# Antibody design against a Dyadobacter DUF4160 domain-containing protein

The target, a DUF4160 domain-containing protein from Dyadobacter: MPELLRLFGLRFFFYSNDHRPPHVHVRSNDGEARFSINPVNCLENNGLKKQDLYLAEAIVETNKDEFLRKWSEFFKS

The starting Fv, with heavy (HC) and light (LC) chains each numbered sequentially: VH: QVQLVQSGAEVKKPGASVKVSCKASGYTFKNYFMNWVRQAPGQGLEWMGWILPLSGVTDYAQKVQGRVTMTADTSTSTAYMDLRSLRSDDTAVYYCARHPLGPPTIGLDVWGQGTTVTVSS VL: DIVMTQTPLSLSVTPGQPASISCKSSQSLLDLDGYTELYWYLQKPGQPPQLLIYEASNRFSGVPDRFSGSGSGTDFTLKISRVEAEDVGIYYCMQSFQIRQTFGQGTKVEIK

A model of the two together, with the target as the first chain:
């Protein structure tokens, strides 16, 4: 699984065989959520606390261009 | 050229409120969360809370929970800290400091100059 | 909240001599993949704090190489290989492993 970023106990990554519109998974000790990248929206939350979801949203928004670039590099071949 | 410029010194009586401003310039305001840290005379640094400027979501230290409100105005790139029901042990220098929301995760890299708040009868 | 404990609280150092400051956290700062959100700051007299070390061991831009950080888990160390007059001030460790940040009590470094 390509890892994108770790911050504040949150881990941002893709699954190796993802092939849907670009999105990022966010994991903590409490669970996992999934965000679209352009635009940034929480698509699915399985256990992240509310405050961590707002934090994850802000982190994805700040890093969306880099995450989109890494998505394109990993999946285009 | 990145700067955090804070409002001026305040003298207050017990029971009053104070609102300190922190004007950011030279960077993309929403890419950092803003923290407030205070330092009582001769004492160490005490984290008070943070705000995510984009969403307005906050978290506060237990010691000030219920007495503090942090806000941000993204149109002016300004953060505010409002501390109510002031006590003499709130006498301190109050700092704003930014923390990045992305790599490199360099911590509180830019600090405001500090705002002295004196609470006395 | 994670408690950060610094020792010593005060150091008096002859110029050119080494200095070492310990910081211990009340719980491990090691995440699942081994990263550590541990930082060191210097507050010079009359100034706001300034960043020295991020992620336990990385020097911030412009920080002299006589400063080094080490440690993991709960035990962290800041070393100054040869103390200079400009290094006077109070040194703080800080964690942001949880976004609710906490500081050590500070270590005052003075020149003899």
């Amino acid at each position: 699984m390509p890892e994108l970023l770790r911050l504040f106990g949150l881990r941002f990554f893709f699954y190796s065989n993802d092939h849907r519109p670009p999105h990022v998974h966010v994991r903590s000790n409490d669970g996992e959520a999934r965000f679209s990248i352009n635009p940034v929206n929480c698509l699915e939350n399985n256990g992240l606390k509310k405050q961590d979801l707002y934090l994850a949203e802000a982190i994805v928004e700040t890093n969306k261009d880099e995450f989109l670039r890494k998505w394109s590099e990993f999946f285009k071949s | 050229q990145v700067q955090l410029v804070q409002s001026g010194a305040e003298v207050k009586k017990p029971g009053a409120s104070v609102k300190v401003s922190c004007k950011a310039s030279g960077y993309t305001f929403k890419n950092y969360f803003m923290n407030w840290v205070r330092q009582a005379p001769g004492q160490g640094l005490e984290w008070m809370g943070w705000i995510l400027p984009l969403s307005g979501v906050t978290d506060y230290a237990q010691k000030v929970q219920g007495r503090v409100t942090m806000t941000a105005d993204t149109s002016t790139s300004t953060a505010y800290m409002d501390l109510r029901s002031l006590r003499s042990d709130d006498t301190a220098v109050y700092y704003c400091a930014r923390h990045p929301l992305g790599p490199p995760t360099i911590g509180l890299d830019v600090w405001g100059q500090g705002t002295t708040v004196t609470v006395s009868s | 909240d994670i408690v950060m404990t610094q020792t010593p609280l005060s150091l008096s150092v002859t110029p050119g001599q080494p200095a070492s400051i310990s910081c211990k956290s009340s719980q491990s700062l090691l995440d699942l993949d081994g990263y550590t959100e541990l930082y060191w700051y210097l507050q010079k007299p009359g100034q706001p704090p300034q960043l020295l070390i991020y992620e336990a061991s990385n020097r911030f831009s412009g920080v002299p190489d006589r400063f080094s950080g080490s440690g993991s888990g709960t035990d962290f160390t800041l070393k100054i290989s040869r103390v200079e007059a400009e290094d006077v001030g109070i040194y703080y460790c800080m964690q942001s492993f949880q976004i609710r940040q906490t500081f050590g009590q500070g270590t005052k470094v003075e020149i003899k």

Every structure and binding outcome here is predicted, and none comes from a measurement.

## The heavy chain's third loop

We begin with HC L101M and HC T105D in CDR-H3, which together are predicted to strengthen binding. Methionine keeps leucine's contact with target I59, but trades T62 and a backbone hydrogen bond to N63 for strand residues L5 and L7. Aspartate, like threonine, rests against target L7. HC F33 also gains target L55 and I59, and HC W50 gains F8. Broader hydrophobic packing may explain the gain, though neither replacement is tested alone. Both enter the working design.

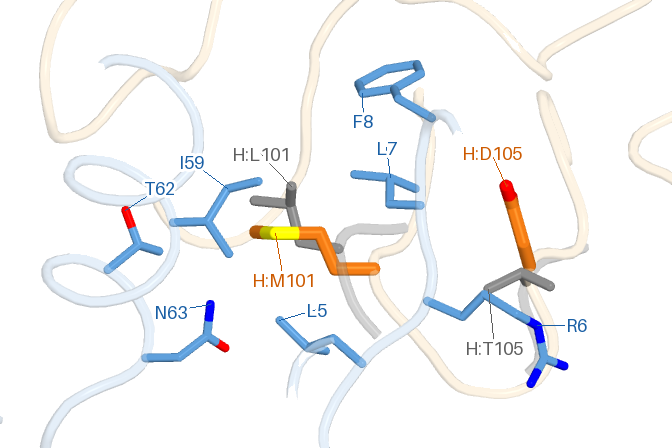
HC L101M and T105D near target L5, L7 and I59, with the old binder overlaid on the new pose, old side chains gray, new ones orange and target residues blue. Only one of the repeated predictions is pictured each time, with dashes for its possible hydrogen bonds; the text follows the consensus of the predictions, so the two can differ.

Next door, HC G102E leaves predicted binding about the same. Glycine's backbone hydrogen bond with target R6 disappears, and glutamate finds no lasting partner, so that bond seems dispensable. Glycine stays.

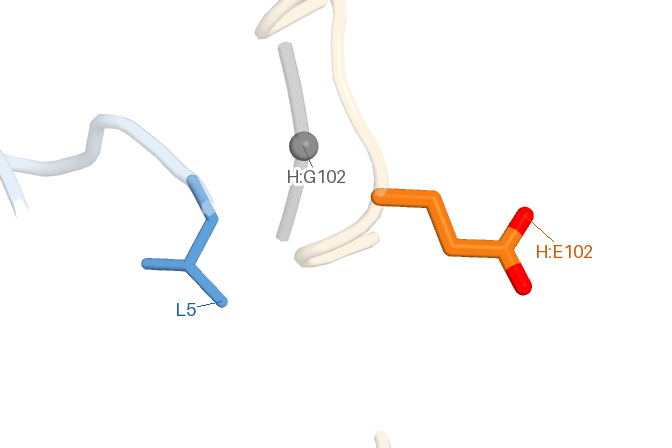
HC G102E beside target L5.

With HC D105R and, in CDR-L3, LC F97S, the modelled interface deteriorates sharply. Arginine keeps the contact with target L7 but brings its positive charge against R6, while neighbouring HC M101 and P103 lose target I59 and L5, respectively. Serine preserves the backbone hydrogen bond to target G9. Repulsion is a plausible cause, but so is removing the aromatic ring. Neither replacement is kept.

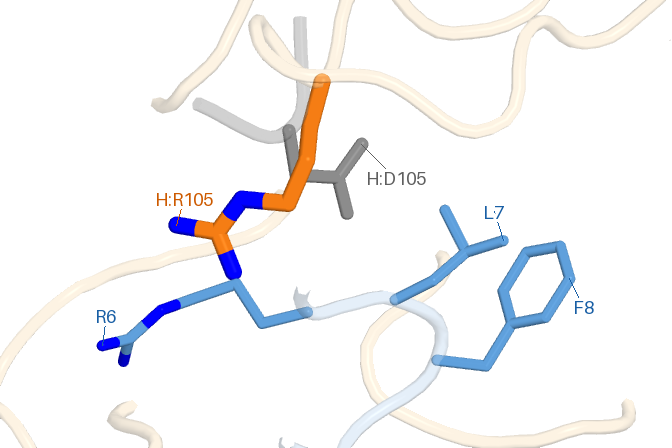
HC D105R with target R6, L7 and F8.

## Around target F8 and the polar rim

LC I99T, in CDR-L3, makes the design more likely to bind, by the model. Isoleucine touches target F8, Q51 and L55; threonine keeps only F8, which LC S96 now also meets. A smaller, more polar side chain may let the loop settle around that ring, though the contacts alone do not show why it helps. The working design takes threonine.

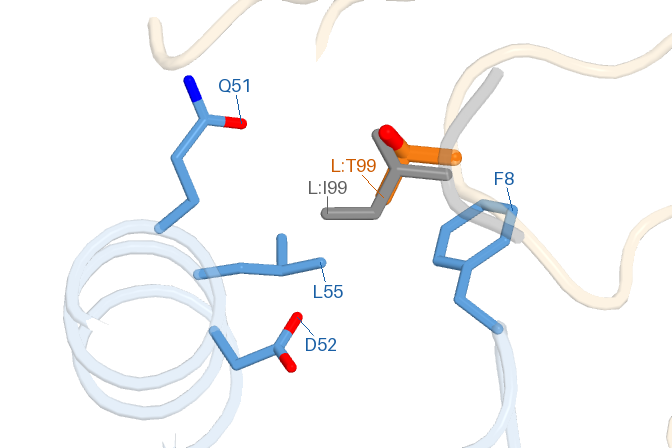
LC I99T with target F8, Q51 and L55.

The CDR-L1 replacement LC D33A makes little difference to predicted binding. Salt bridges to target R11 and R27 vanish, and alanine only grazes E3 and R6. Water competes for charged groups, which may make these bridges worth little overall. Aspartate remains.

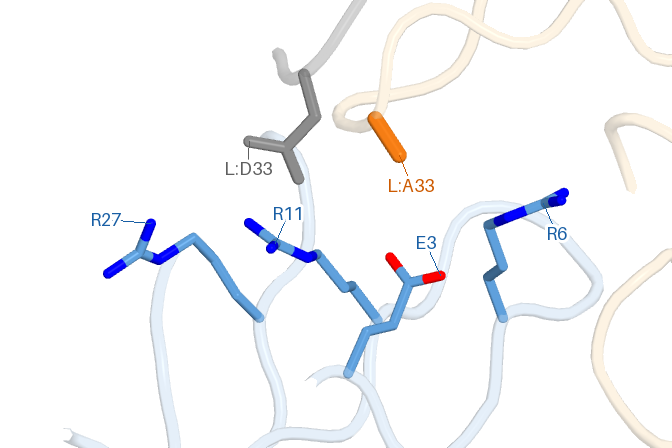
LC D33A among target E3, R6, R11 and R27.

After HC N31G in CDR-H1, the modelled interface holds level. Asparagine lies against T62 on the target helix, which glycine scarcely reaches, suggesting a minor contact. The replacement is dropped.

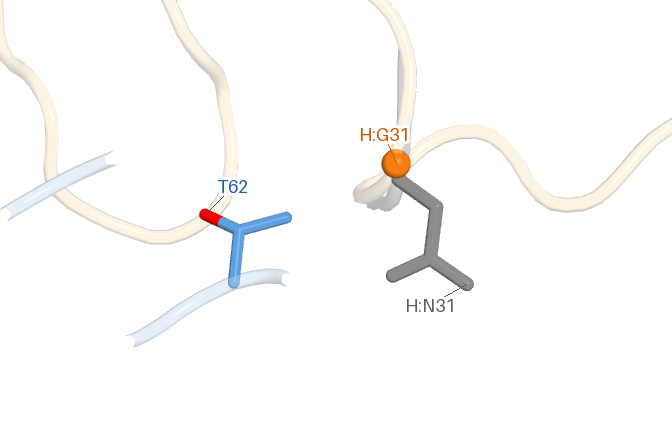
HC N31G beside target T62.

LC E55W, in CDR-L2, is predicted to leave binding much as it is. A salt bridge to target R6 gives way to tryptophan packing against that arginine. LC D31 forms its own bridge to R6, perhaps compensating. The working design keeps glutamate.

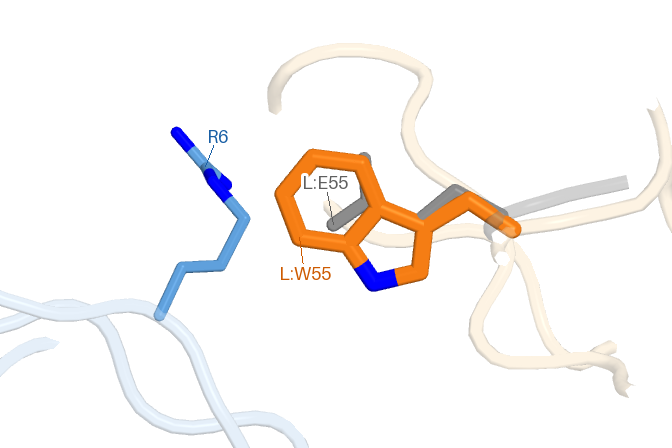
LC E55W beside target R6.

## The heavy chain along the target helix

Pairing HC F33L in CDR-H1 with HC L52M in CDR-H2 leaves the design about as likely to bind, by the model. At position 33, leucine retains target F8 but lacks the ring's reach to L7, L55 and I59. At 52, methionine covers target A58 and I59 as before. Both sites seem to tolerate another hydrophobic residue, but neither replacement is adopted.

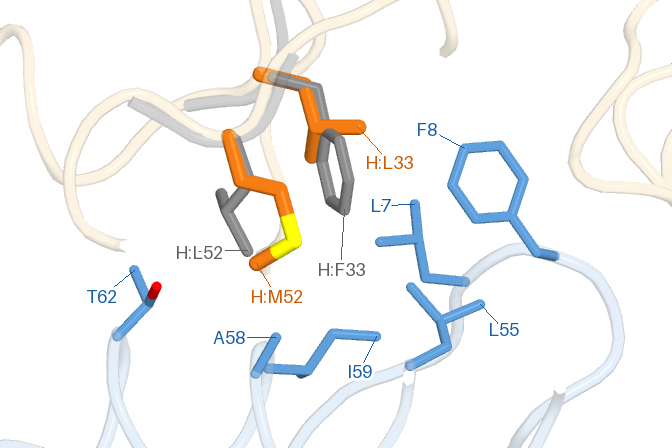
HC F33L and L52M with target F8, L55, A58 and I59.

Back in CDR-H3, HC G102M has no clear effect on predicted binding. Glycine now only brushes target L4, L5 and R6, and methionine lies just as loosely by L4, L5 and N63. As with glutamate, an added side chain apparently finds little to grip, and glycine stays.

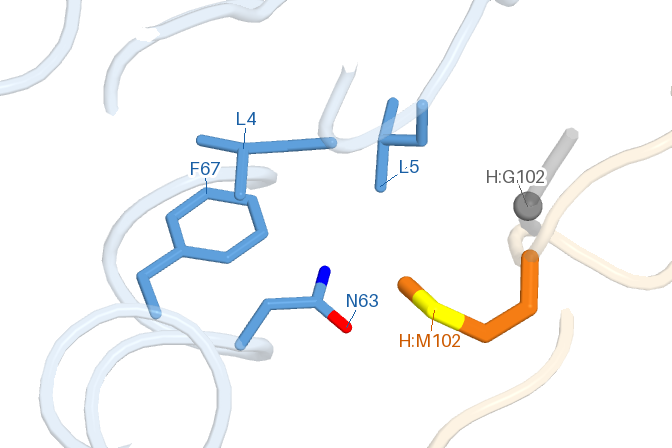
HC G102M near target L4, L5 and N63.

The modelled interface neither improves nor deteriorates with HC N31K. Lysine maintains the contact with target T62 but approaches the similarly charged R69. Since glycine also fares alike, this position appears permissive. Asparagine is retained.

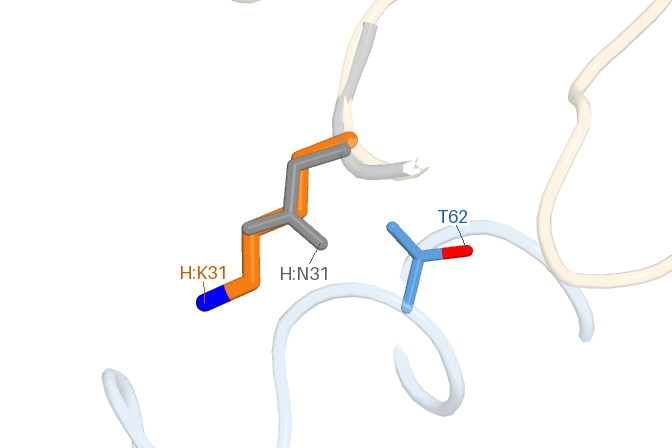
HC N31K beside target T62.

## The target's basic strands and neighbouring hydrophobic patch

A step combining LC L32F and LC Y35H in CDR-L1 leaves predicted binding essentially unchanged. Phenylalanine keeps leucine's packing and backbone hydrogen bond with target N29 and spreads onto R11, R27 and S28. Histidine lies against target R6, as tyrosine does, and adds a hydrogen bond. Meanwhile HC M101 loses target I59 and T62, possibly cancelling these gains. The pair is set aside.

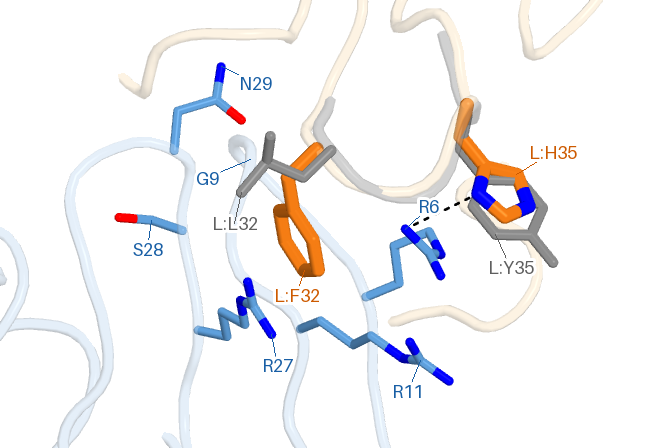
LC L32F and Y35H with target R6, R11, R27 and N29.

In the same loop, LC Y35D with LC E37Y is predicted to strengthen binding. Aspartate stays against target R6 and adds salt bridges to R6 and R11, despite the nearby negative charge of E3. At 37, a glutamate that hardly reaches target R6 becomes a tyrosine resting on G9, where the lack of a side chain leaves backbone accessible to a ring. LC D31 also gains a bridge to target R11. Charge and shape both seem better matched, and both replacements join the working design.

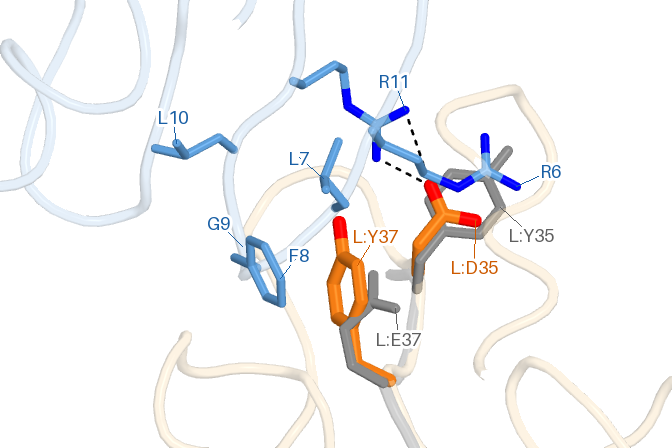
LC Y35D and E37Y with target R6, G9 and R11.

HC V57L in CDR-H2, together with LC L32F, brings no appreciable change in modelled binding. At HC 57, packing shifts along the target helix from Y54 and A58 to L55 and A58. At LC 32, it moves from target N29 to R27, with the backbone hydrogen bond intact. These look like even exchanges, and neither is carried forward.

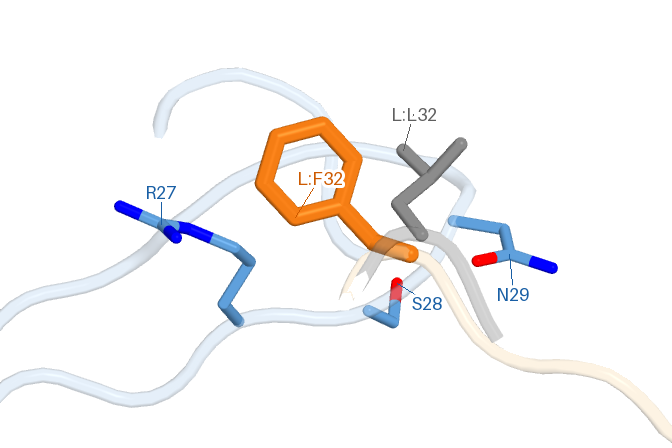
LC L32F with target R27, S28 and N29.

The reversal LC Y37E makes the design less likely to bind, by the model. Packing on target G9 is lost, and glutamate again only skims R6. Because LC D35 remains, this step isolates the tyrosine's contribution, although it cannot tell us how much the aspartate adds. Tyrosine stays.

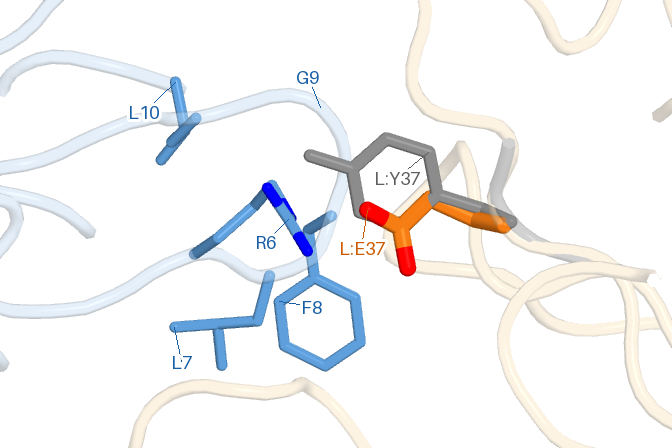
LC Y37E near target R6, F8 and G9.

Combining HC F33R with LC F97W is predicted to weaken binding greatly. In the working design, HC F33 nestles among target L7, F8, L55 and I59, while LC F97 lies on G9 and shares a backbone hydrogen bond with it. The variant cannot be placed reliably, so its contacts are unknown. A charge in the hydrophobic patch is probably costly, though the larger tryptophan could also crowd the target loop. Both phenylalanines remain.

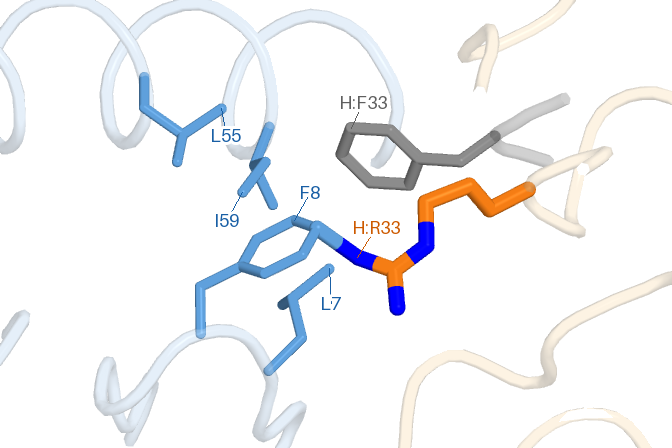
HC F33R with target L7, F8, L55 and I59.

With LC Q98S in CDR-L3, predicted binding holds steady. Both side chains make only glancing contact with target F8, so there is probably little to gain or lose. Glutamine is kept.

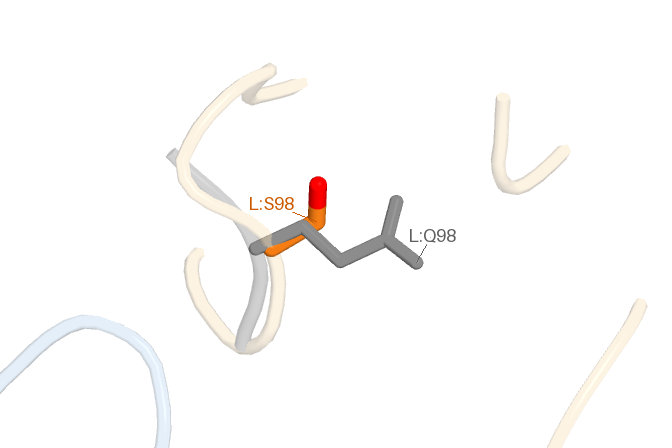
LC Q98S, with no target residue near enough to draw.

## The assembled interface

The best design carries HC L101M and T105D with LC Y35D, E37Y and I99T. By the model, it is far more likely to bind than the starting Fv, and its interface is predicted with confidence.

Its sequence: VH: QVQLVQSGAEVKKPGASVKVSCKASGYTFKNYFMNWVRQAPGQGLEWMGWILPLSGVTDYAQKVQGRVTMTADTSTSTAYMDLRSLRSDDTAVYYCARHPMGPPDIGLDVWGQGTTVTVSS VL: DIVMTQTPLSLSVTPGQPASISCKSSQSLLDLDGDTYLYWYLQKPGQPPQLLIYEASNRFSGVPDRFSGSGSGTDFTLKISRVEAEDVGIYYCMQSFQTRQTFGQGTKVEIK

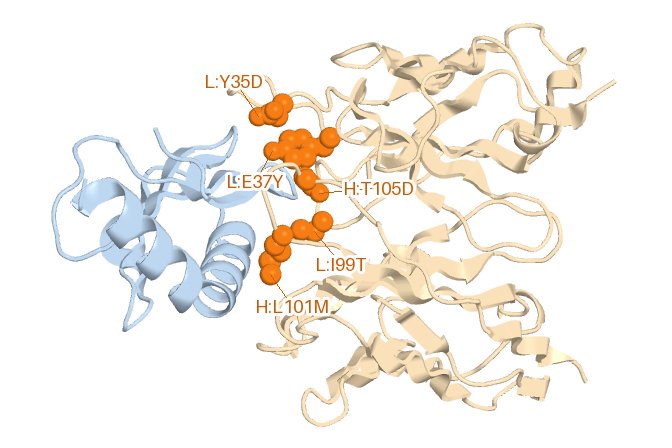
The whole final complex, with the target pale blue, the binder pale orange and side chains that differ from the start as orange spheres.

The predictions favor hydrophobic cover for target L7, F8, L55 and I59, supplied by HC F33, W50 and M101, with a small threonine at LC 99 beside F8. At LC 37 they prefer tyrosine to glutamate, placing a ring against target G9. Acidic LC D31, D33, D35 and E55 complement target R6, R11 and R27, although not every salt bridge appears necessary. HC 31, HC 102 and LC 98 offer no gain from the replacements tried.

The predictions argue against arginine at HC 33 in the hydrophobic patch or at HC 105 beside target R6. Each comes paired with a replacement of LC F97, so the cautious choice is to keep that phenylalanine too, along with a hydrophobic side chain at HC 33 and no positive charge at HC 105.